A methionine on a helix of the target lay amid a strip of aliphatic side chains, with basic residues alongside and a strand and several loops completing the site. The target was a DUF2116 family Zn-ribbon domain-containing protein from Aquiflexum, and the binder a 68-residue helical miniprotein. All structures and changes in binding came from prediction, with nothing measured at the bench.

Target sequence: MNIDRKLCEYCGKLVYGRSDKRFCDDNCRSSLNNQRRIGDPKVVRNIMNYLKMNRNILEGIVEGGIEKVKVPKEKLNRLGYNFKYHTHTFTNWKGNSYTYCFDYGYLELDVDWLLVVRDSKDQSLRKDKKNQ

Starting binder: SEERRAEIRRRFFRAWREIERIFARNPDWYREFGGYFAYIYRMGLERGMAEEVLEFFEFMLELFKAIQ

A model of the two together, with the target as the first chain:
Amino acid sequence: MNIDRKLCEYCGKLVYGRSDKRFCDDNCRSSLNNQRRIGDPKVVRNIMNYLKMNRNILEGIVEGGIEKVKVPKEKLNRLGYNFKYHTHTFTNWKGNSYTYCFDYGYLELDVDWLLVVRDSKDQSLRKDKKNQ
Amino acid sequence: SEERRAEIRRRFFRAWREIERIFARNPDWYREFGGYFAYIYRMGLERGMAEEVLEFFEFMLELFKAIQ
């Protein structure tokens, strides 16, 4: 309807002033922004929090200067690691596929064991890909 | 191919630009997660890993757009 261009985009009351004014006040603007965030804002935050928590779990396993540690997969389960989420995977020349949450990751050694690693510049570079 | 790599790079930089806009509008998210996304961006840019990280960027963008 043509008159809705003169109405507050959140509350629907008449808005007076400049033709580009969209809201009664900052409260209405903030409320609409909050309403749009409420739609499904927790999904993004939850996924980011799982990734951050996963990364911190791996960091805690790889203590002080050690670049890799072999651990049982059950240890990650007990620490609350969420295997559903990762940022990326990287397959090296030997065909080993690492799964990363940011700067820490793991390699599955077998069904029960993982190698937890800290990402390193030399470890992540593939010569063929870099040269292309 | 070079054409495929060029397309991946275009998508990578486009996705990063959109992420930057989202963080500009959501300072709490930038403060909380900006460094993590910047790390992934540097991997794509400096280590030639744009293809490996692009899915993450595009997935997160779809989620951000859904809550926009």

The binder met the target with its second and third helices, and the methionine, M48, was flanked by the binder's F33, F37 and M60. Each design was built on the template, meaning the best sequence up to that point, and compared with it.

The R47I variant looked like a far worse binder than the template in the prediction. In the binder's second helix, R47 had formed a salt bridge with the target's D119 and a hydrogen bond to its S124. Isoleucine can do neither, and the binder settled in a different pose with I47 against target P41. The arginine probably helped fix the orientation.

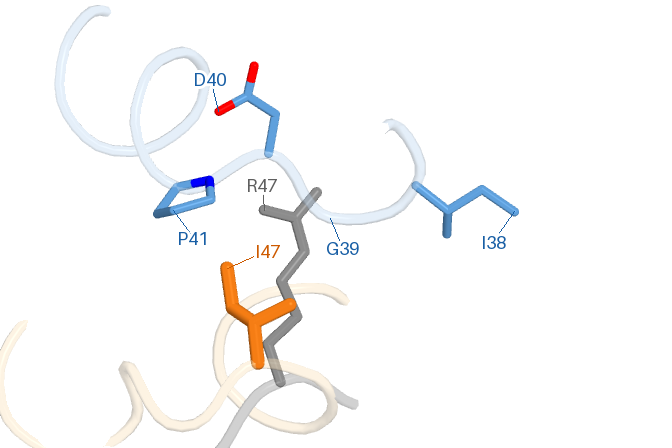
R47I near target I38, G39, D40 and P41, with the old binder laid onto the new pose, the old side chain gray, the new one orange and target residues blue. The close-ups each come from a single predicted structure, whose polar contacts are dashed; the text counts only contacts that most of the models share.

When F56L was introduced, the predicted complex was much weaker. F56, in the binder's third helix, had rested on target L51 and T87, spanning helix and strand. With leucine there was no reliable placement of the binder, suggesting that a smaller hydrophobic side chain could not fill that space.

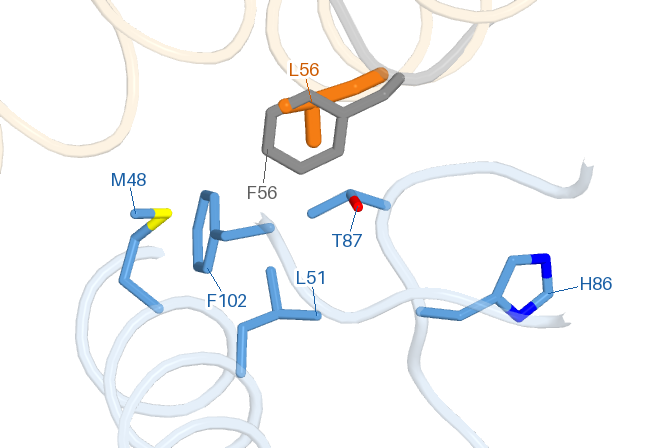
F56L laid onto the earlier pose, with target M48, L51, T87 and F102.

Y36F was a large computed step back from the template. The tyrosine, in the second helix, had lain against target K52 and F102; the phenylalanine kept F102 but traded K52 for M48 as the pose shifted. Binder W29 and F33 met target P41, while binder F37 left M48 and Y39 lost its hold on target D103 and D119. That was a lot of movement for one missing hydroxyl.

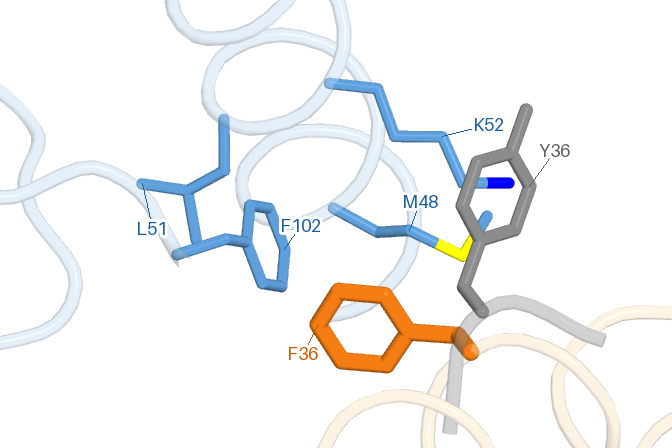
Y36F with target M48, L51, K52 and F102, the old binder laid onto the new pose.

The F33Y variant was predicted to bind better than the template. F33, in the second helix, had packed on target M48, and the tyrosine kept that contact while reaching V44 as well. Binder Y36 also closed onto M48. No new hydrogen bond appeared, so I put the gain down to fuller packing around the methionine. F33Y entered the template.

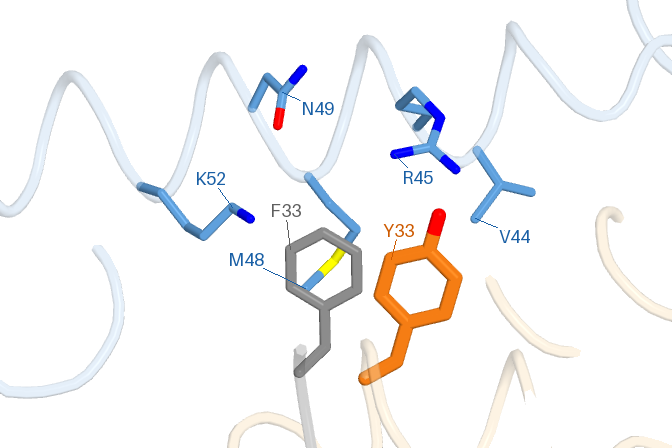
F33Y beside target V44, R45, M48 and K52.

With V53F, the modelled complex was weaker. Both valine and phenylalanine at this third-helix position touched target H88, so the ring found no new partner. Binder I67 gained contact with target V44, but the salt bridge from binder E52 to target R126 was lost. The ring may have been too bulky to sit there without disturbing its neighbours.

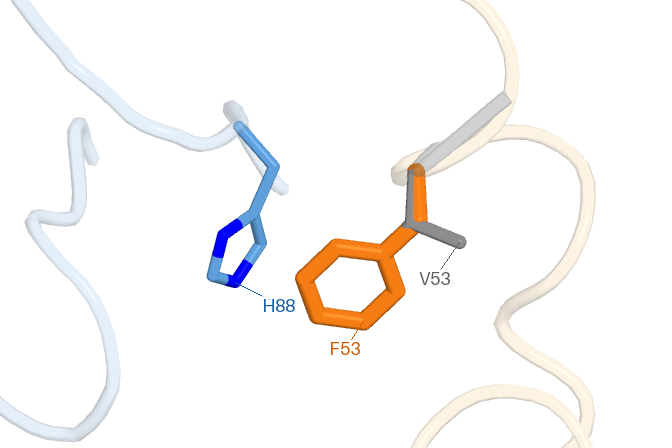
V53F against target H88.

F56V came out as a major regression in predicted binding. Valine still touched target T87 but fell short of L51, and the pose shifted. Binder Y33 came off target V44, Y36 came off M48, and the E52 bridge to target R126 broke. The ring had apparently helped seat both binder helices.

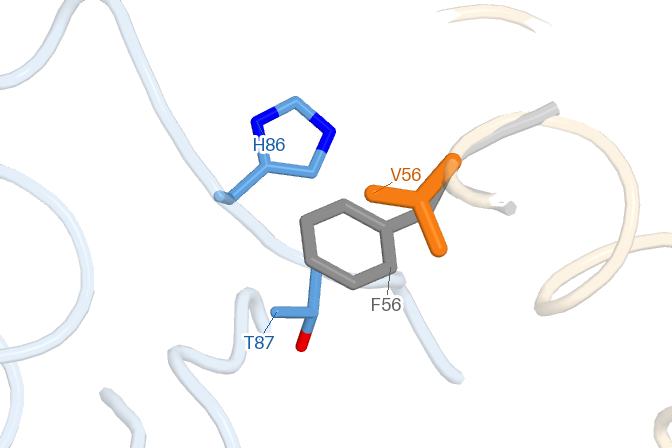
F56V with target H86 and T87, the old binder laid onto the new pose.

In the model, the E32K variant looked far poorer than the template. Binder E32, in the second helix, had paired with target R45. Lysine would replace that attraction with repulsion, a plausible reason why no dependable pose emerged.

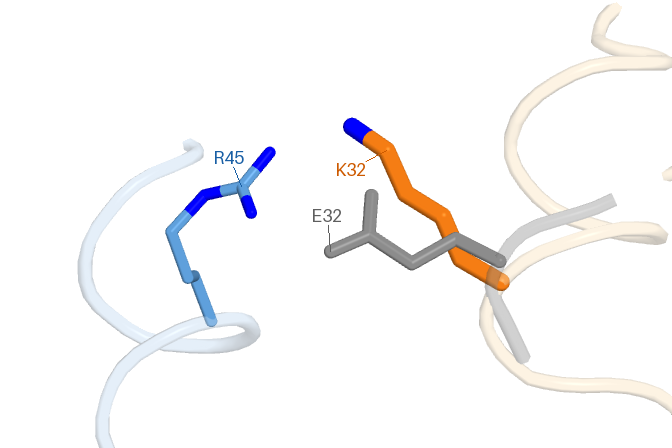
E32K laid onto the earlier pose, with target R45.

Introducing I40F made the predicted complex much weaker. I40, in the binder's second helix, had fitted against target T87 and F102, and the phenylalanine added H88. Elsewhere, though, binder V53 lost H88, and the salt bridges from binder E32 and E52 to target R45 and R126 both went. I suspect the larger ring wedged the surfaces apart.

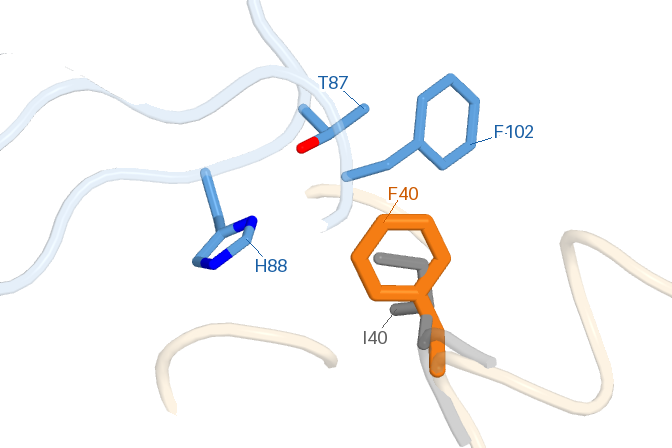
I40F among target T87, H88 and F102.

Y36F, now on the template carrying Y33, was a steep computed decline. The tyrosine had been touching target M48, K52 and F102, and without its hydroxyl the binder could not be placed with confidence. Both backgrounds thus favored tyrosine, although no hydrogen bond from it was seen and the contacts did not explain why.

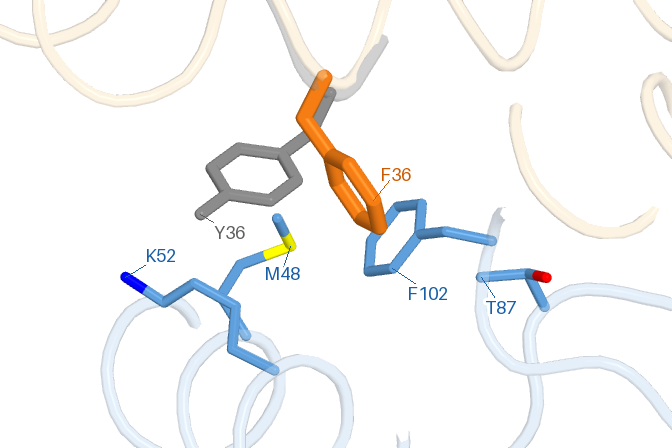
Y36F laid onto the earlier pose, with target M48, K52, T87 and F102.

The E32L variant was expected to bind far less well than the template. Leucine removed the salt bridge to target R45 without adding a positive charge, yet it too left the pose uncertain. Repulsion alone therefore could not account for both substitutions; the acid itself seemed to matter beside this basic stretch of the target.

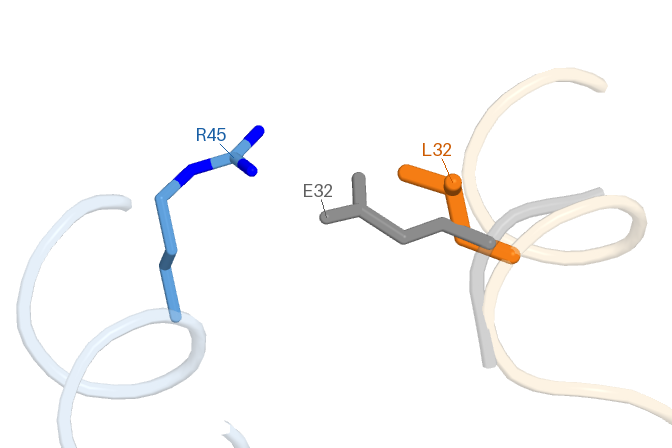
E32L laid onto the earlier pose, with target R45.

When M60L went in, the modelled complex was weaker. The binder's methionine, in the third helix, had packed on target M48, whereas leucine only grazed V44 and I47. Binder W29 picked up target V44 and R45, and E32 paired with target K52, but binder Y33 lost V44 and Y36 lost M48. A long, flexible chain probably fitted this cluster better than a branched one.

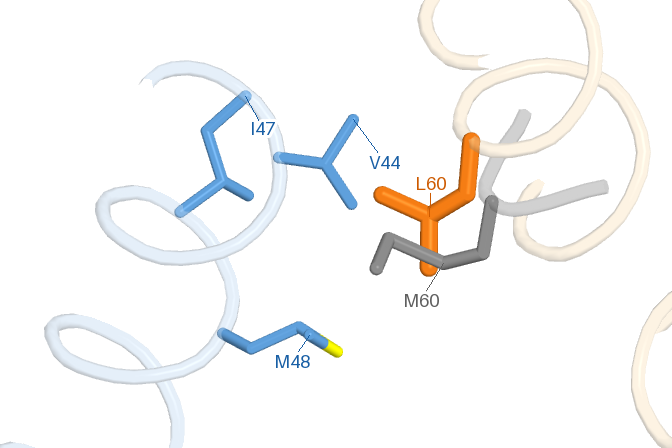
M60L near target V44, I47 and M48.

F56H marked a large drop from the template in predicted binding. Histidine kept a flat ring where phenylalanine had met target L51 and T87, but no convincing pose was found. Being smaller and more polar, it presumably failed, like leucine and valine, to supply enough hydrophobic surface.

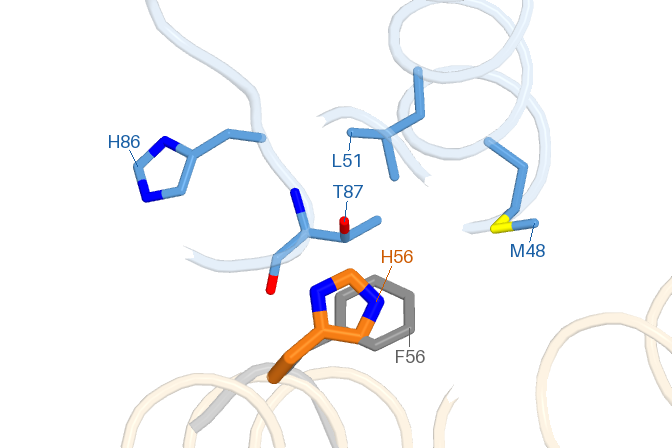
F56H laid onto the earlier pose, with target M48, L51, H86 and T87.

The A66N variant looked neither better nor worse in the prediction. Near the end of the binder's third helix, alanine and asparagine alike only brushed target I38 and G39, and binder I67 lost its contact with target D40. This edge position seemed to ask little of its side chain, and the template kept alanine.

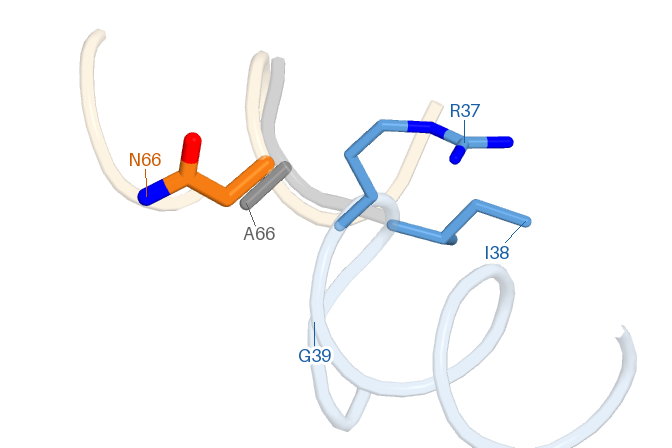
A66N near target R37, I38 and G39.

With V53I, the predicted complex was tighter. Isoleucine stayed on target H88, while binder M43 gained target Y100 and D119 and binder L63 reached target I38; binder Y39 let go of target F102. One extra carbon, with the β-branch preserved, may have improved the fit where phenylalanine had been too much. V53I joined F33Y in the template.

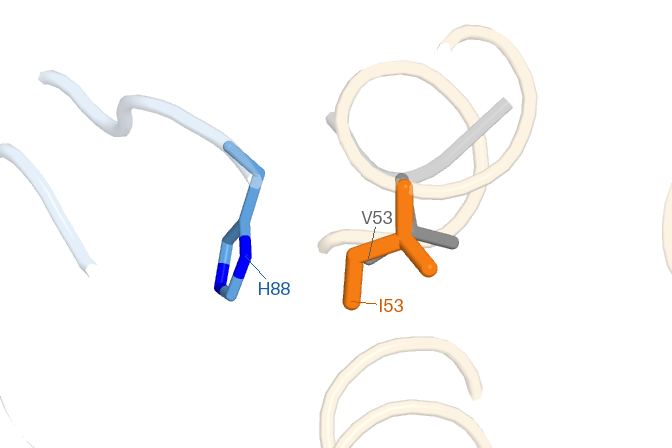
V53I against target H88.

F37K was a severe computed setback. F37, in the binder's second helix, had been part of the cluster on target M48, and with lysine the binder had no well-defined position. Putting a charge against the methionine, on an already basic helix, was probably costly, as was losing the ring.

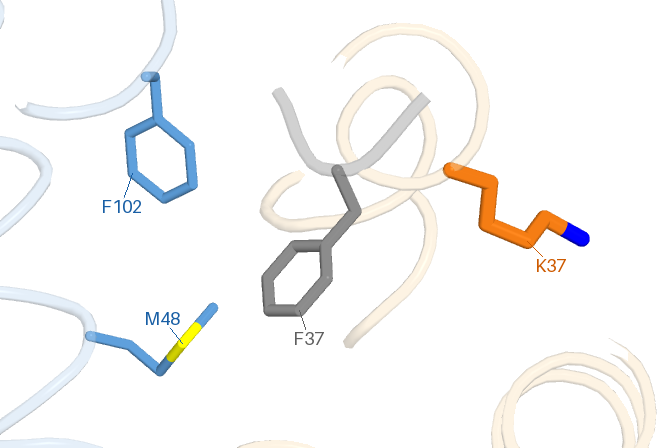
F37K laid onto the earlier pose, with target M48 and F102.

The Y39I variant looked like a better binder than the template in the model. Y39, in the second helix, had packed on target D103 and D119 and hydrogen-bonded to the latter. Isoleucine gave up D119, kept D103 and recovered F102. Binder M43, R47 and M49 gained packing on target D103, D119 and H88 respectively, though binder L63 left target I38. The compact side chain seemed to let this end of the interface close up, outweighing the lost hydrogen bond, and Y39I was carried forward.

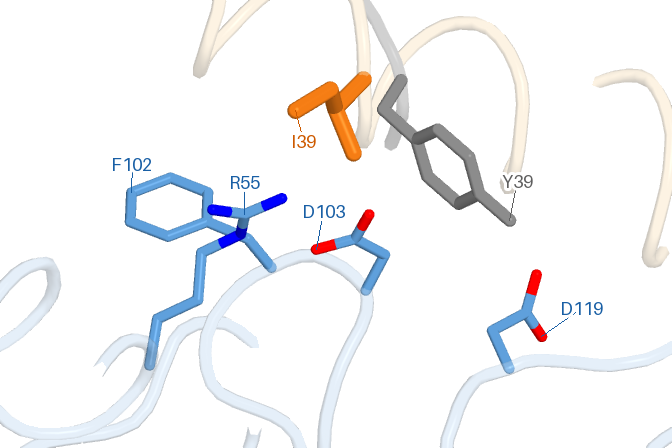
Y39I with target R55, F102, D103 and D119.

When F56V was introduced into this template, the predicted complex was much weaker. Valine touched target T87 and H88 but again missed L51. Binder M43 gained target F102, while binder M49, E52 and F59 lost target H88, T89 and I47 respectively. Better packing elsewhere had evidently not made the ring dispensable.

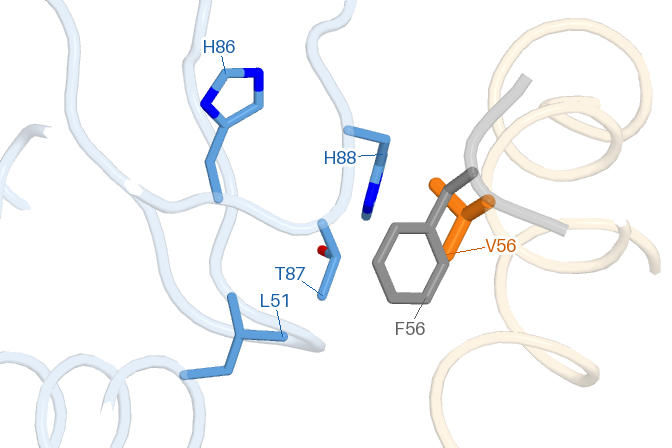
F56V with target L51, H86, T87 and H88.

I67L brought no real change in computed binding. At the tip of the binder's third helix, isoleucine had covered target G39, D40, P41 and V44, whereas leucine kept only P41. Binder M49 and E52 also came off target H88 and T89. The contacts alone did not explain why this cost so little, and the template kept isoleucine.

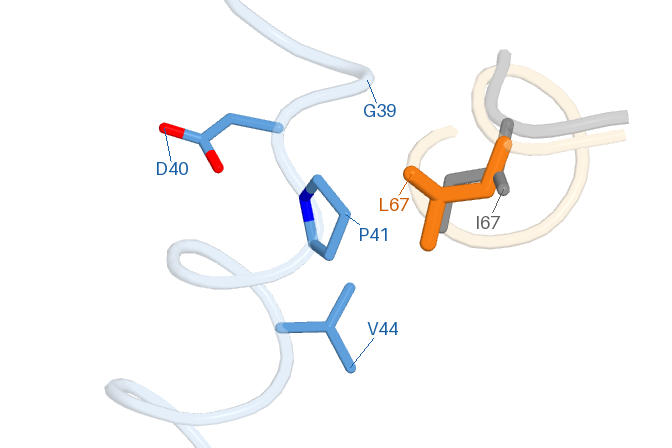
I67L near target G39, D40, P41 and V44.

The best design overall carried F33Y/Y39I/V53I. It was predicted to bind far better than the starting sequence, with a confidently modelled interface.

Final binder: SEERRAEIRRRFFRAWREIERIFARNPDWYREYGGYFAIIYRMGLERGMAEEILEFFEFMLELFKAIQ

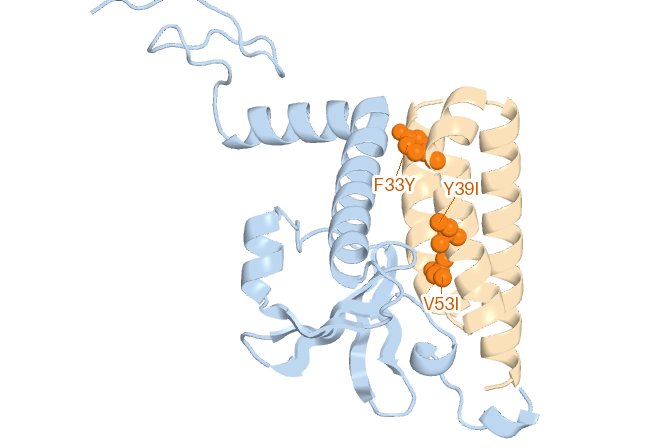
The final complex, with the target pale blue, the binder pale orange and the side chains that differ from the start as orange spheres.

For this target, the predictions favored a close hydrophobic cover over its V44 and M48, supplied by binder Y33, Y36, F37 and M60, with both tyrosines preferred to phenylalanine. They favored phenylalanine at binder position 56, spanning target L51 and T87. Along the target's strand and loops, isoleucine did best of the residues tried at binder positions 39, 40 and 53, against target F102, D103, T87 and H88. Charge was favored at the flanks: arginine at binder position 47 for target D119, and glutamate at 32, although its bridge to target R45 was not seen in the final model.

The predictions argued against removing those charges, shrinking binder F56, putting lysine or a branched chain in place of F37 or M60 respectively, and crowding positions 40 and 53 with a phenyl ring. Binder positions 66 and 67 each tolerated the substitution tried, without any predicted gain.